Reading a minibinder's interface with a SprT-like protein

The starting design is an 81-residue minibinder that rests its first and third helices against a mostly helical patch of its target, a SprT-like domain-containing protein from the unclassified Parcubacteria group.

Target: MGEKIQREHIDTHHEALTVILFDCACEALGLEGYTCRSLRRKSPRGTVLRSYRLGYINLRKKVVTLEMYTYKERRPRSYPALLRTISHELAHVQRPPYRQFFKGRWINRIHYPEFYQQVKQNIVIFKQHPVLQPHFEN

Starting design: MAKKIKNLTKSEKKRRKRRTKKYKKILKGLIELIEGMNKNSEEAKELIKEVEELKKEVSNYVNFAPVYEKLAKILQKIEKL

On helix 1 of the binder, R15 and K22 form salt bridges with target E32 and D23, Y23 hydrogen-bonds to target D23, and L33 touches target H13. On helix 3, Y68 lies across target D23, C24, E27 and V131, L71 meets target I20, and L75, I78 and E79 gather around target H13. All structures and binding effects here come from prediction rather than measurement. Each variant mutates the parent sequence, the best binder up to that point.

1. Q: L33M and E79R replace residues touching target H13, while N63D changes a loop residue that grazes target E27. If built, would this variant be expected to outbind the parent sequence? A: Probably not; it is predicted to fall short. No reliable binding arrangement emerges. Aspartate near an acid could be unfavorable, but none of the mutations is tested separately.

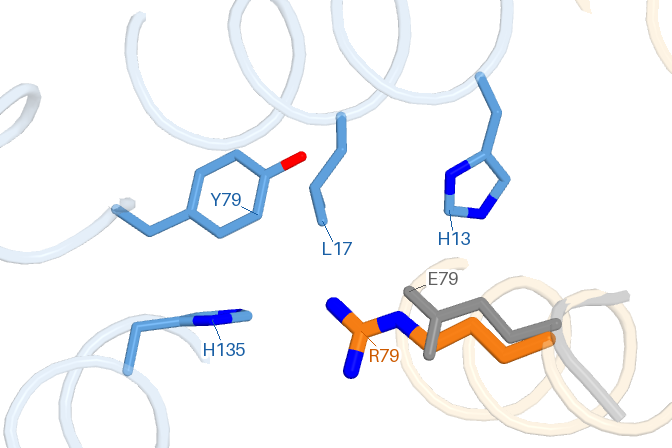
E79R, with the variant laid onto the earlier pose near target H13, L17, Y79 and H135, shows the old side chain in gray, the new in orange and target residues in blue. The close-ups each come from a single predicted structure, whose polar contacts are dashed; a bond that most other predictions lack is treated as absent in the text.

2. Q: K22N replaces the lysine paired with target D23, Y68T the ring that spans target D23, C24, E27 and V131, and I78V a contact with target H13. Are they likely to harm binding? A: Yes, the predicted harm is large. The model cannot place the binder with confidence. All three side chains shrink, probably giving up charge pairing and buried surface together.

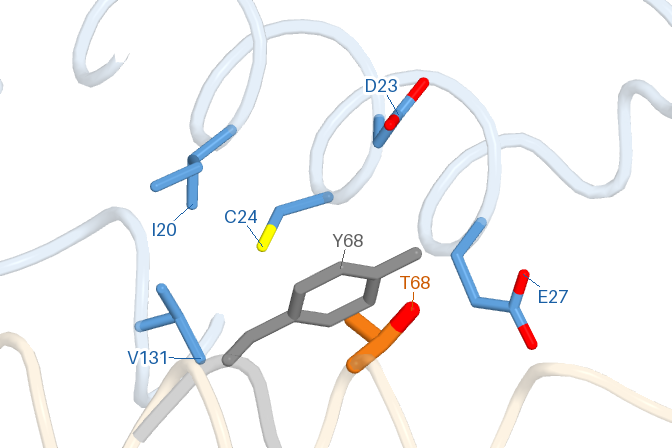
Y68T is shown with target I20, D23, C24, E27 and V131.

3. Q: L33E puts an acid in place of the helix 1 leucine touching target H13. Does it help or hurt? A: Neither, by prediction, and the parent sequence stays. Glutamate keeps the contact and adds a hydrogen bond to the histidine, a gain perhaps offset by the cost of pulling a charge out of water.

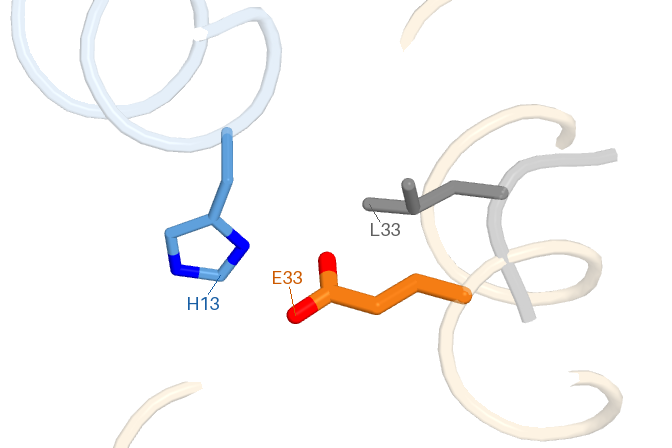
L33E is shown beside target H13.

4. Q: R15N replaces the arginine paired with target E32, while L33E and E79L change neighbors of target H13. If the budget covers only variants expected to improve binding, does this one qualify? A: It does; predicted binding rises, and it becomes the parent sequence. N15 hydrogen-bonds to target E32, E33 hydrogen-bonds to target H13, and L79 leans against that histidine. Binder Y68 trades its packing against target E27 for target I20, and L75 gains target A16. Since L33E alone is neutral, the gain probably involves R15N, E79L or the combination.

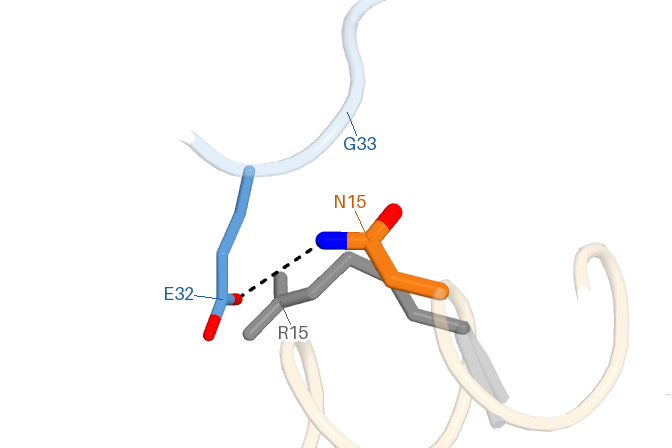
R15N is shown with target E32 and G33.

5. Q: E33Q removes the charge from the glutamate hydrogen-bonded to target H13. True or false: it is predicted to favor binding. A: False; computed binding is about the same, so E33 stays. Q33 makes no lasting contact and I78 loses target H13, but the backbone of L75 gains a hydrogen bond to that histidine, which may compensate.

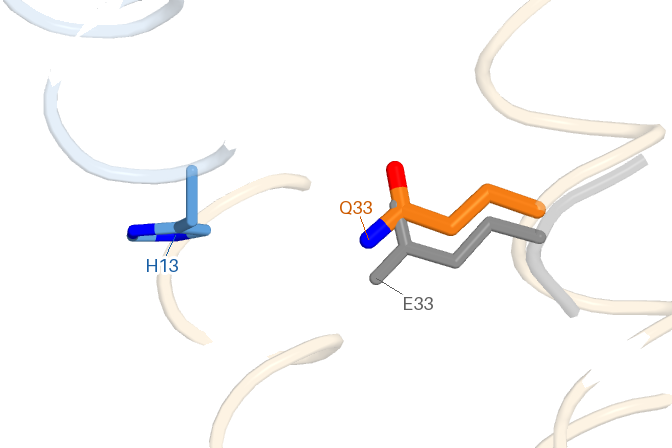
E33Q is shown beside target H13.

6. Q: Y23V replaces the helix 1 tyrosine that lies against target I20 and D23 and hydrogen-bonds to the latter. Would modelled binding be any different? A: Yes, it is predicted to be far weaker. No dependable pose is found. Valine has neither the reach nor the hydroxyl of tyrosine, so it probably cannot serve the target's aspartate.

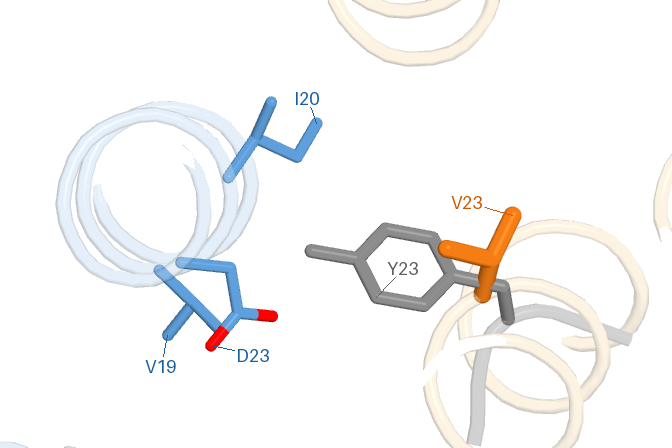
Y23V is shown with target V19, I20 and D23.

7. Q: L75R changes the helix 3 leucine nestled against target H13, A16 and L17. If built, would it be expected to beat the parent sequence? A: Probably not; predicted binding falls. Arginine keeps only target L17, and L79 loses target H13. The binder shifts, bringing I26, L30 and E33 to target A16, H13 and T12, respectively. A long, charged side chain seems poorly suited to this largely nonpolar patch.

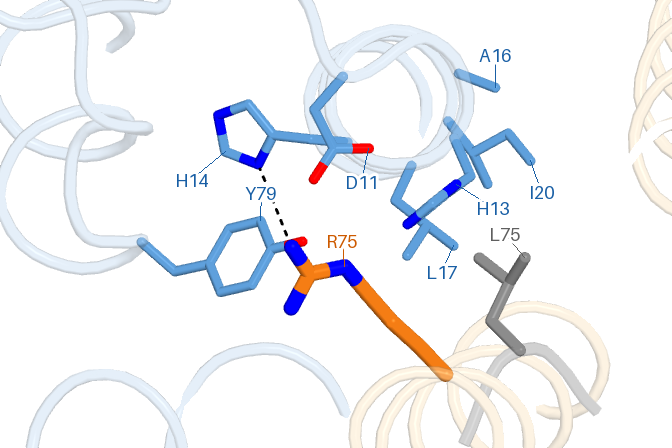
L75R is shown with nearby target residues, including H13, A16, L17 and I20.

8. Q: K22R alters the partner of target D23, Y68I the ring against target I20, D23 and C24, and I78N a contact with target H13. Is harm to binding likely? A: Yes, binding is predicted to weaken. R22 gives up the salt bridge for target V19 and a hydrogen bond to the target C36 backbone. I68 loses target I20, while N78 adds a hydrogen bond to target H13. The losses may outweigh the gains, though no single mutation can be blamed.

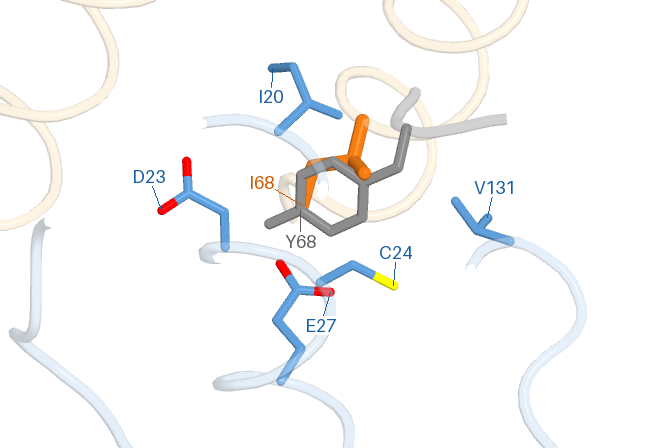
Y68I is shown with target I20, D23, C24, E27 and V131.

9. Q: Y68R replaces that same tyrosine against target I20, D23 and C24. Does it help or hurt? A: It is predicted to help, and it joins the parent sequence. Arginine retains those contacts and forms a salt bridge with target E27, as the pose shifts and Y23 stops packing against target D23. Its long stem probably covers the nonpolar surface while its tip reaches the acid, a pairing that threonine and isoleucine cannot offer.

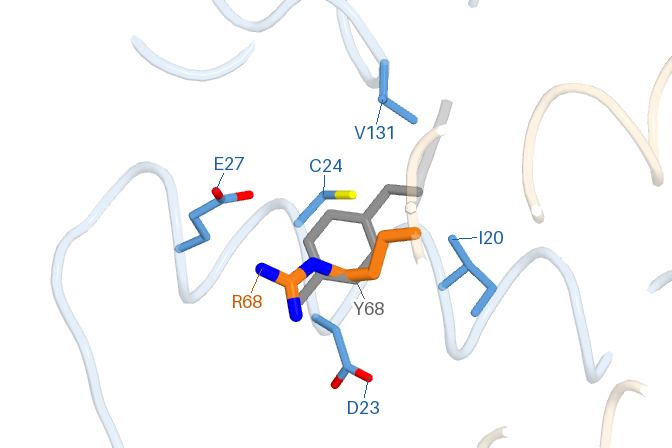
Y68R is shown with target I20, D23, C24, E27 and V131.

10. Q: E12Q and R19K change helix 1 residues with no lasting target contact, and L79E replaces a leucine touching target H13. Does this variant earn a place in a budget reserved for predicted improvements? A: No; computed binding drops sharply. Q12 and K19 remain unengaged, E79 touches and hydrogen-bonds to target H13, and Y23 loses target I20. The result fits a preference for leucine at 79, but the contacts do not explain so large a drop.

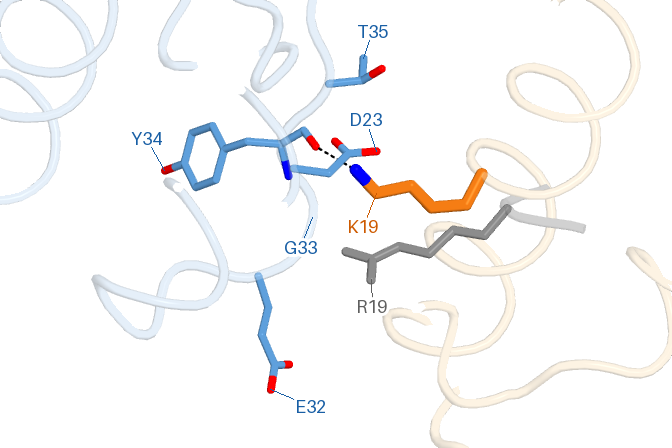
R19K is shown with target D23, E32, G33, Y34 and T35.

11. Q: L30I changes a helix 1 residue without a persistent target contact, while I78M and L79H replace residues touching target H13. True or false: the model favors this variant. A: False; predicted binding is much worse. The complex has no trustworthy pose. Reshaping two neighbors of the histidine may spoil the fit, although L30I could also contribute.

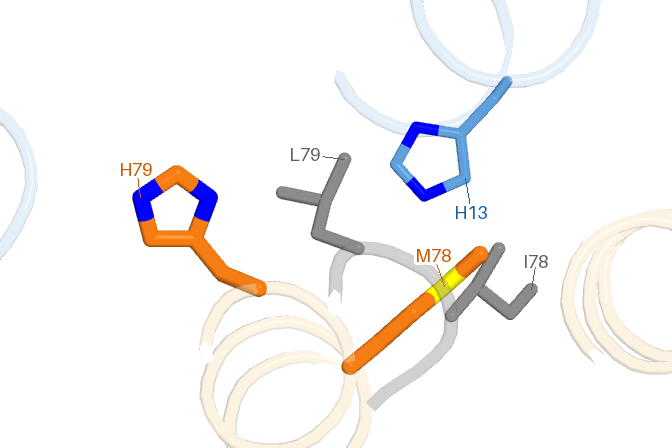
I78M and L79H are shown beside target H13.

12. Q: L30A trims that same leucine, which has no steady hold on the target. Would predicted binding change? A: Yes, it is computed to be far stronger, and A30 enters the parent sequence. Alanine makes no lasting contact either. However, I26 gains target I20 as Y23 loses it, R68 settles against target E27, and the L75 backbone hydrogen-bonds to target H13. Removing bulk probably lets the surrounding residues seat better.

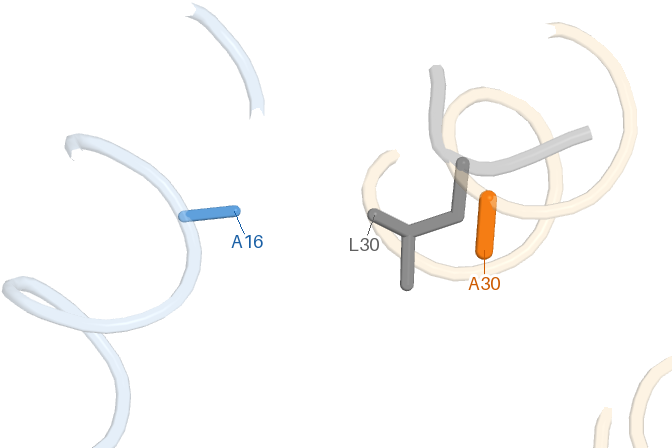
L30A is shown near target A16.

13. Q: Y23W enlarges the ring whose hydroxyl hydrogen-bonds to target D23. If built, would this variant be expected to outdo the parent sequence? A: Probably not; it is predicted to fall far short. The binder adopts a different pose, with tryptophan against target E27 and the bond to target D23 gone. Together with Y23V, this suggests that the position needs tyrosine's shape and hydroxyl.

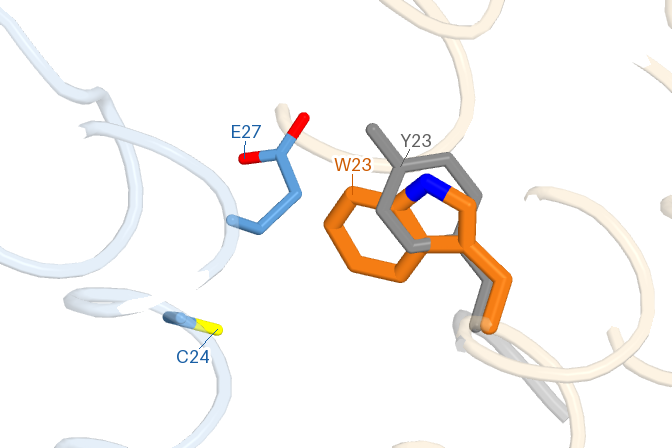
Y23W is shown with target C24 and E27, the old binder laid onto the new pose.

14. Q: E69D shortens the helix 3 glutamate touching target V131. Is it likely to harm binding? A: Yes, and the predicted loss is large. Aspartate still touches target V131, but its negative charge sits close to target E27. R68 loses target I20, while Q76 gains target L17. Repulsion between the acids is a plausible cause.

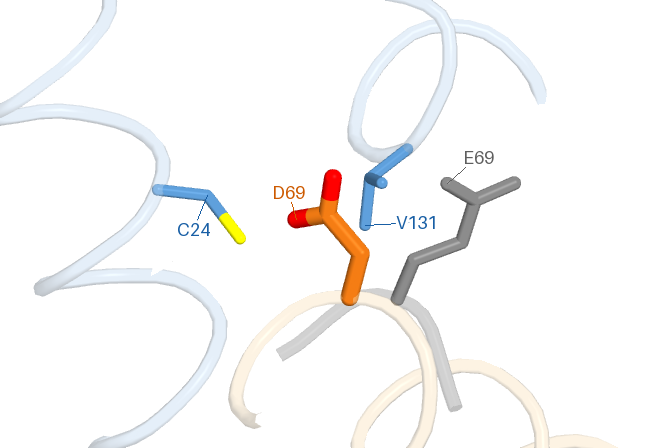
E69D is shown with target C24 and V131.

15. Q: E33L restores the original leucine where glutamate now touches and hydrogen-bonds to target H13. Does it help or hurt? A: It hurts, according to the prediction. Leucine reaches target H13, L17 and I20, but the hydrogen bond disappears and the binder shifts, with I26 losing target A16 and R68 losing target I20. The opposite swap is neutral in the starting design, so the preference here seems to depend on the surrounding residues.

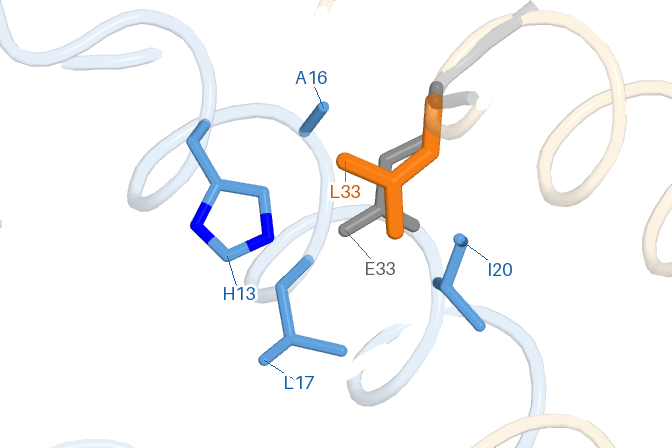
E33L is shown with target H13, A16, L17 and I20, the old binder laid onto the new pose.

16. Q: K39P changes a loop lysine with no regular target contact. With funds only for expected improvements, does it qualify? A: No; predicted binding is flat, and K39 stays. Proline does not engage the target either, and the loop apparently tolerates its rigidity.

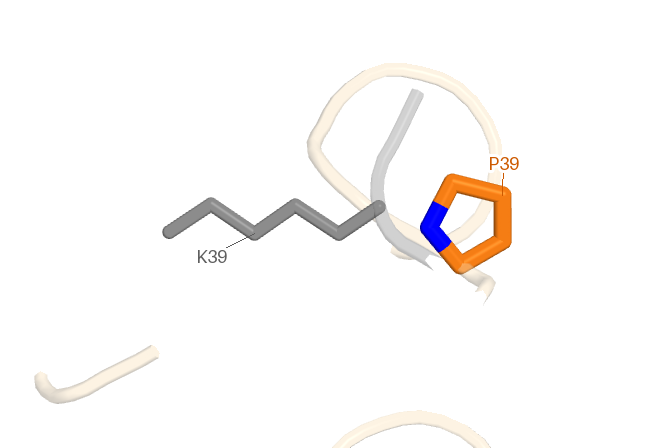
K39P is shown with no target residue close enough to draw.

17. Q: E69S changes the contact with target V131, L75R the leucine against target H13, A16, L17 and I20, and L79Q another neighbor of target H13. True or false: these mutations are predicted to favor binding. A: False; they strongly disfavor it in the model. No convincing pose remains. L75R is already unfavorable alone in an earlier parent sequence, and making position 79 polar may compound the loss of nonpolar packing.

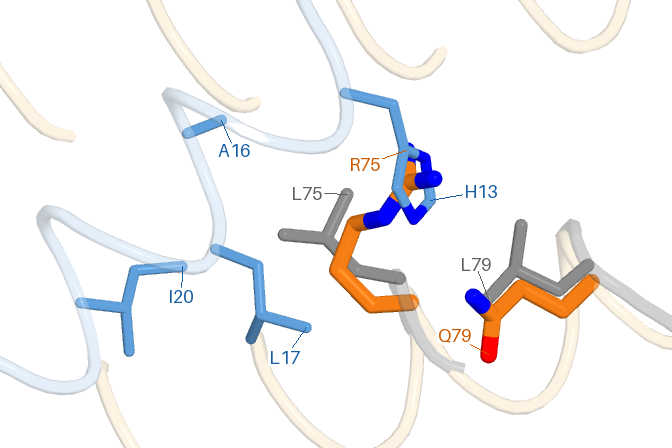
L75R and L79Q are shown with target H13, A16, L17 and I20, the variant laid onto the earlier pose.

The best design overall is variant 12, which carries R15N, L30A, L33E, Y68R and E79L. Its interface is modelled with confidence, and its predicted binding is far better than that of the start.

Final design: MAKKIKNLTKSEKKNRKRRTKKYKKILKGAIEEIEGMNKNSEEAKELIKEVEELKKEVSNYVNFAPVREKLAKILQKILKL

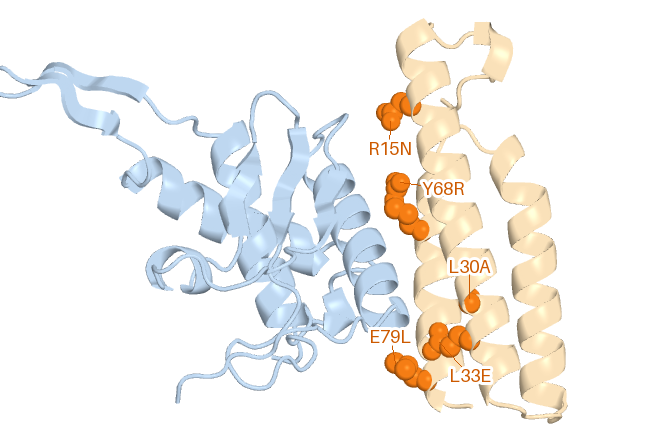
The whole final complex shows the target in pale blue, the binder in pale orange and the side chains that differ from the start as orange spheres.

For this target, the predictions favor nonpolar side chains along its H13, A16, L17 and I20 stripe. Binder L75 spans the stripe, supported by I26, L71, I78 and L79, while E33 and the L75 backbone hydrogen-bond to target H13. Position 30 does best with a small residue, alanine, although it makes no steady contact.

The acidic side of the site favors positive charges and hydrogen-bond donors. In the final model, binder R68 pairs with target E27, K22 with target D23 and R19 with target E32, while Y23 hydrogen-bonds to target D23.

The predictions argue against arginine at binder position 75, valine or tryptophan at 23, aspartate in place of glutamate at 69 and, in the improved design, leucine at 33. Short side chains at 68 and polar ones at 79 also look unfavorable, though that evidence comes only from combined mutations.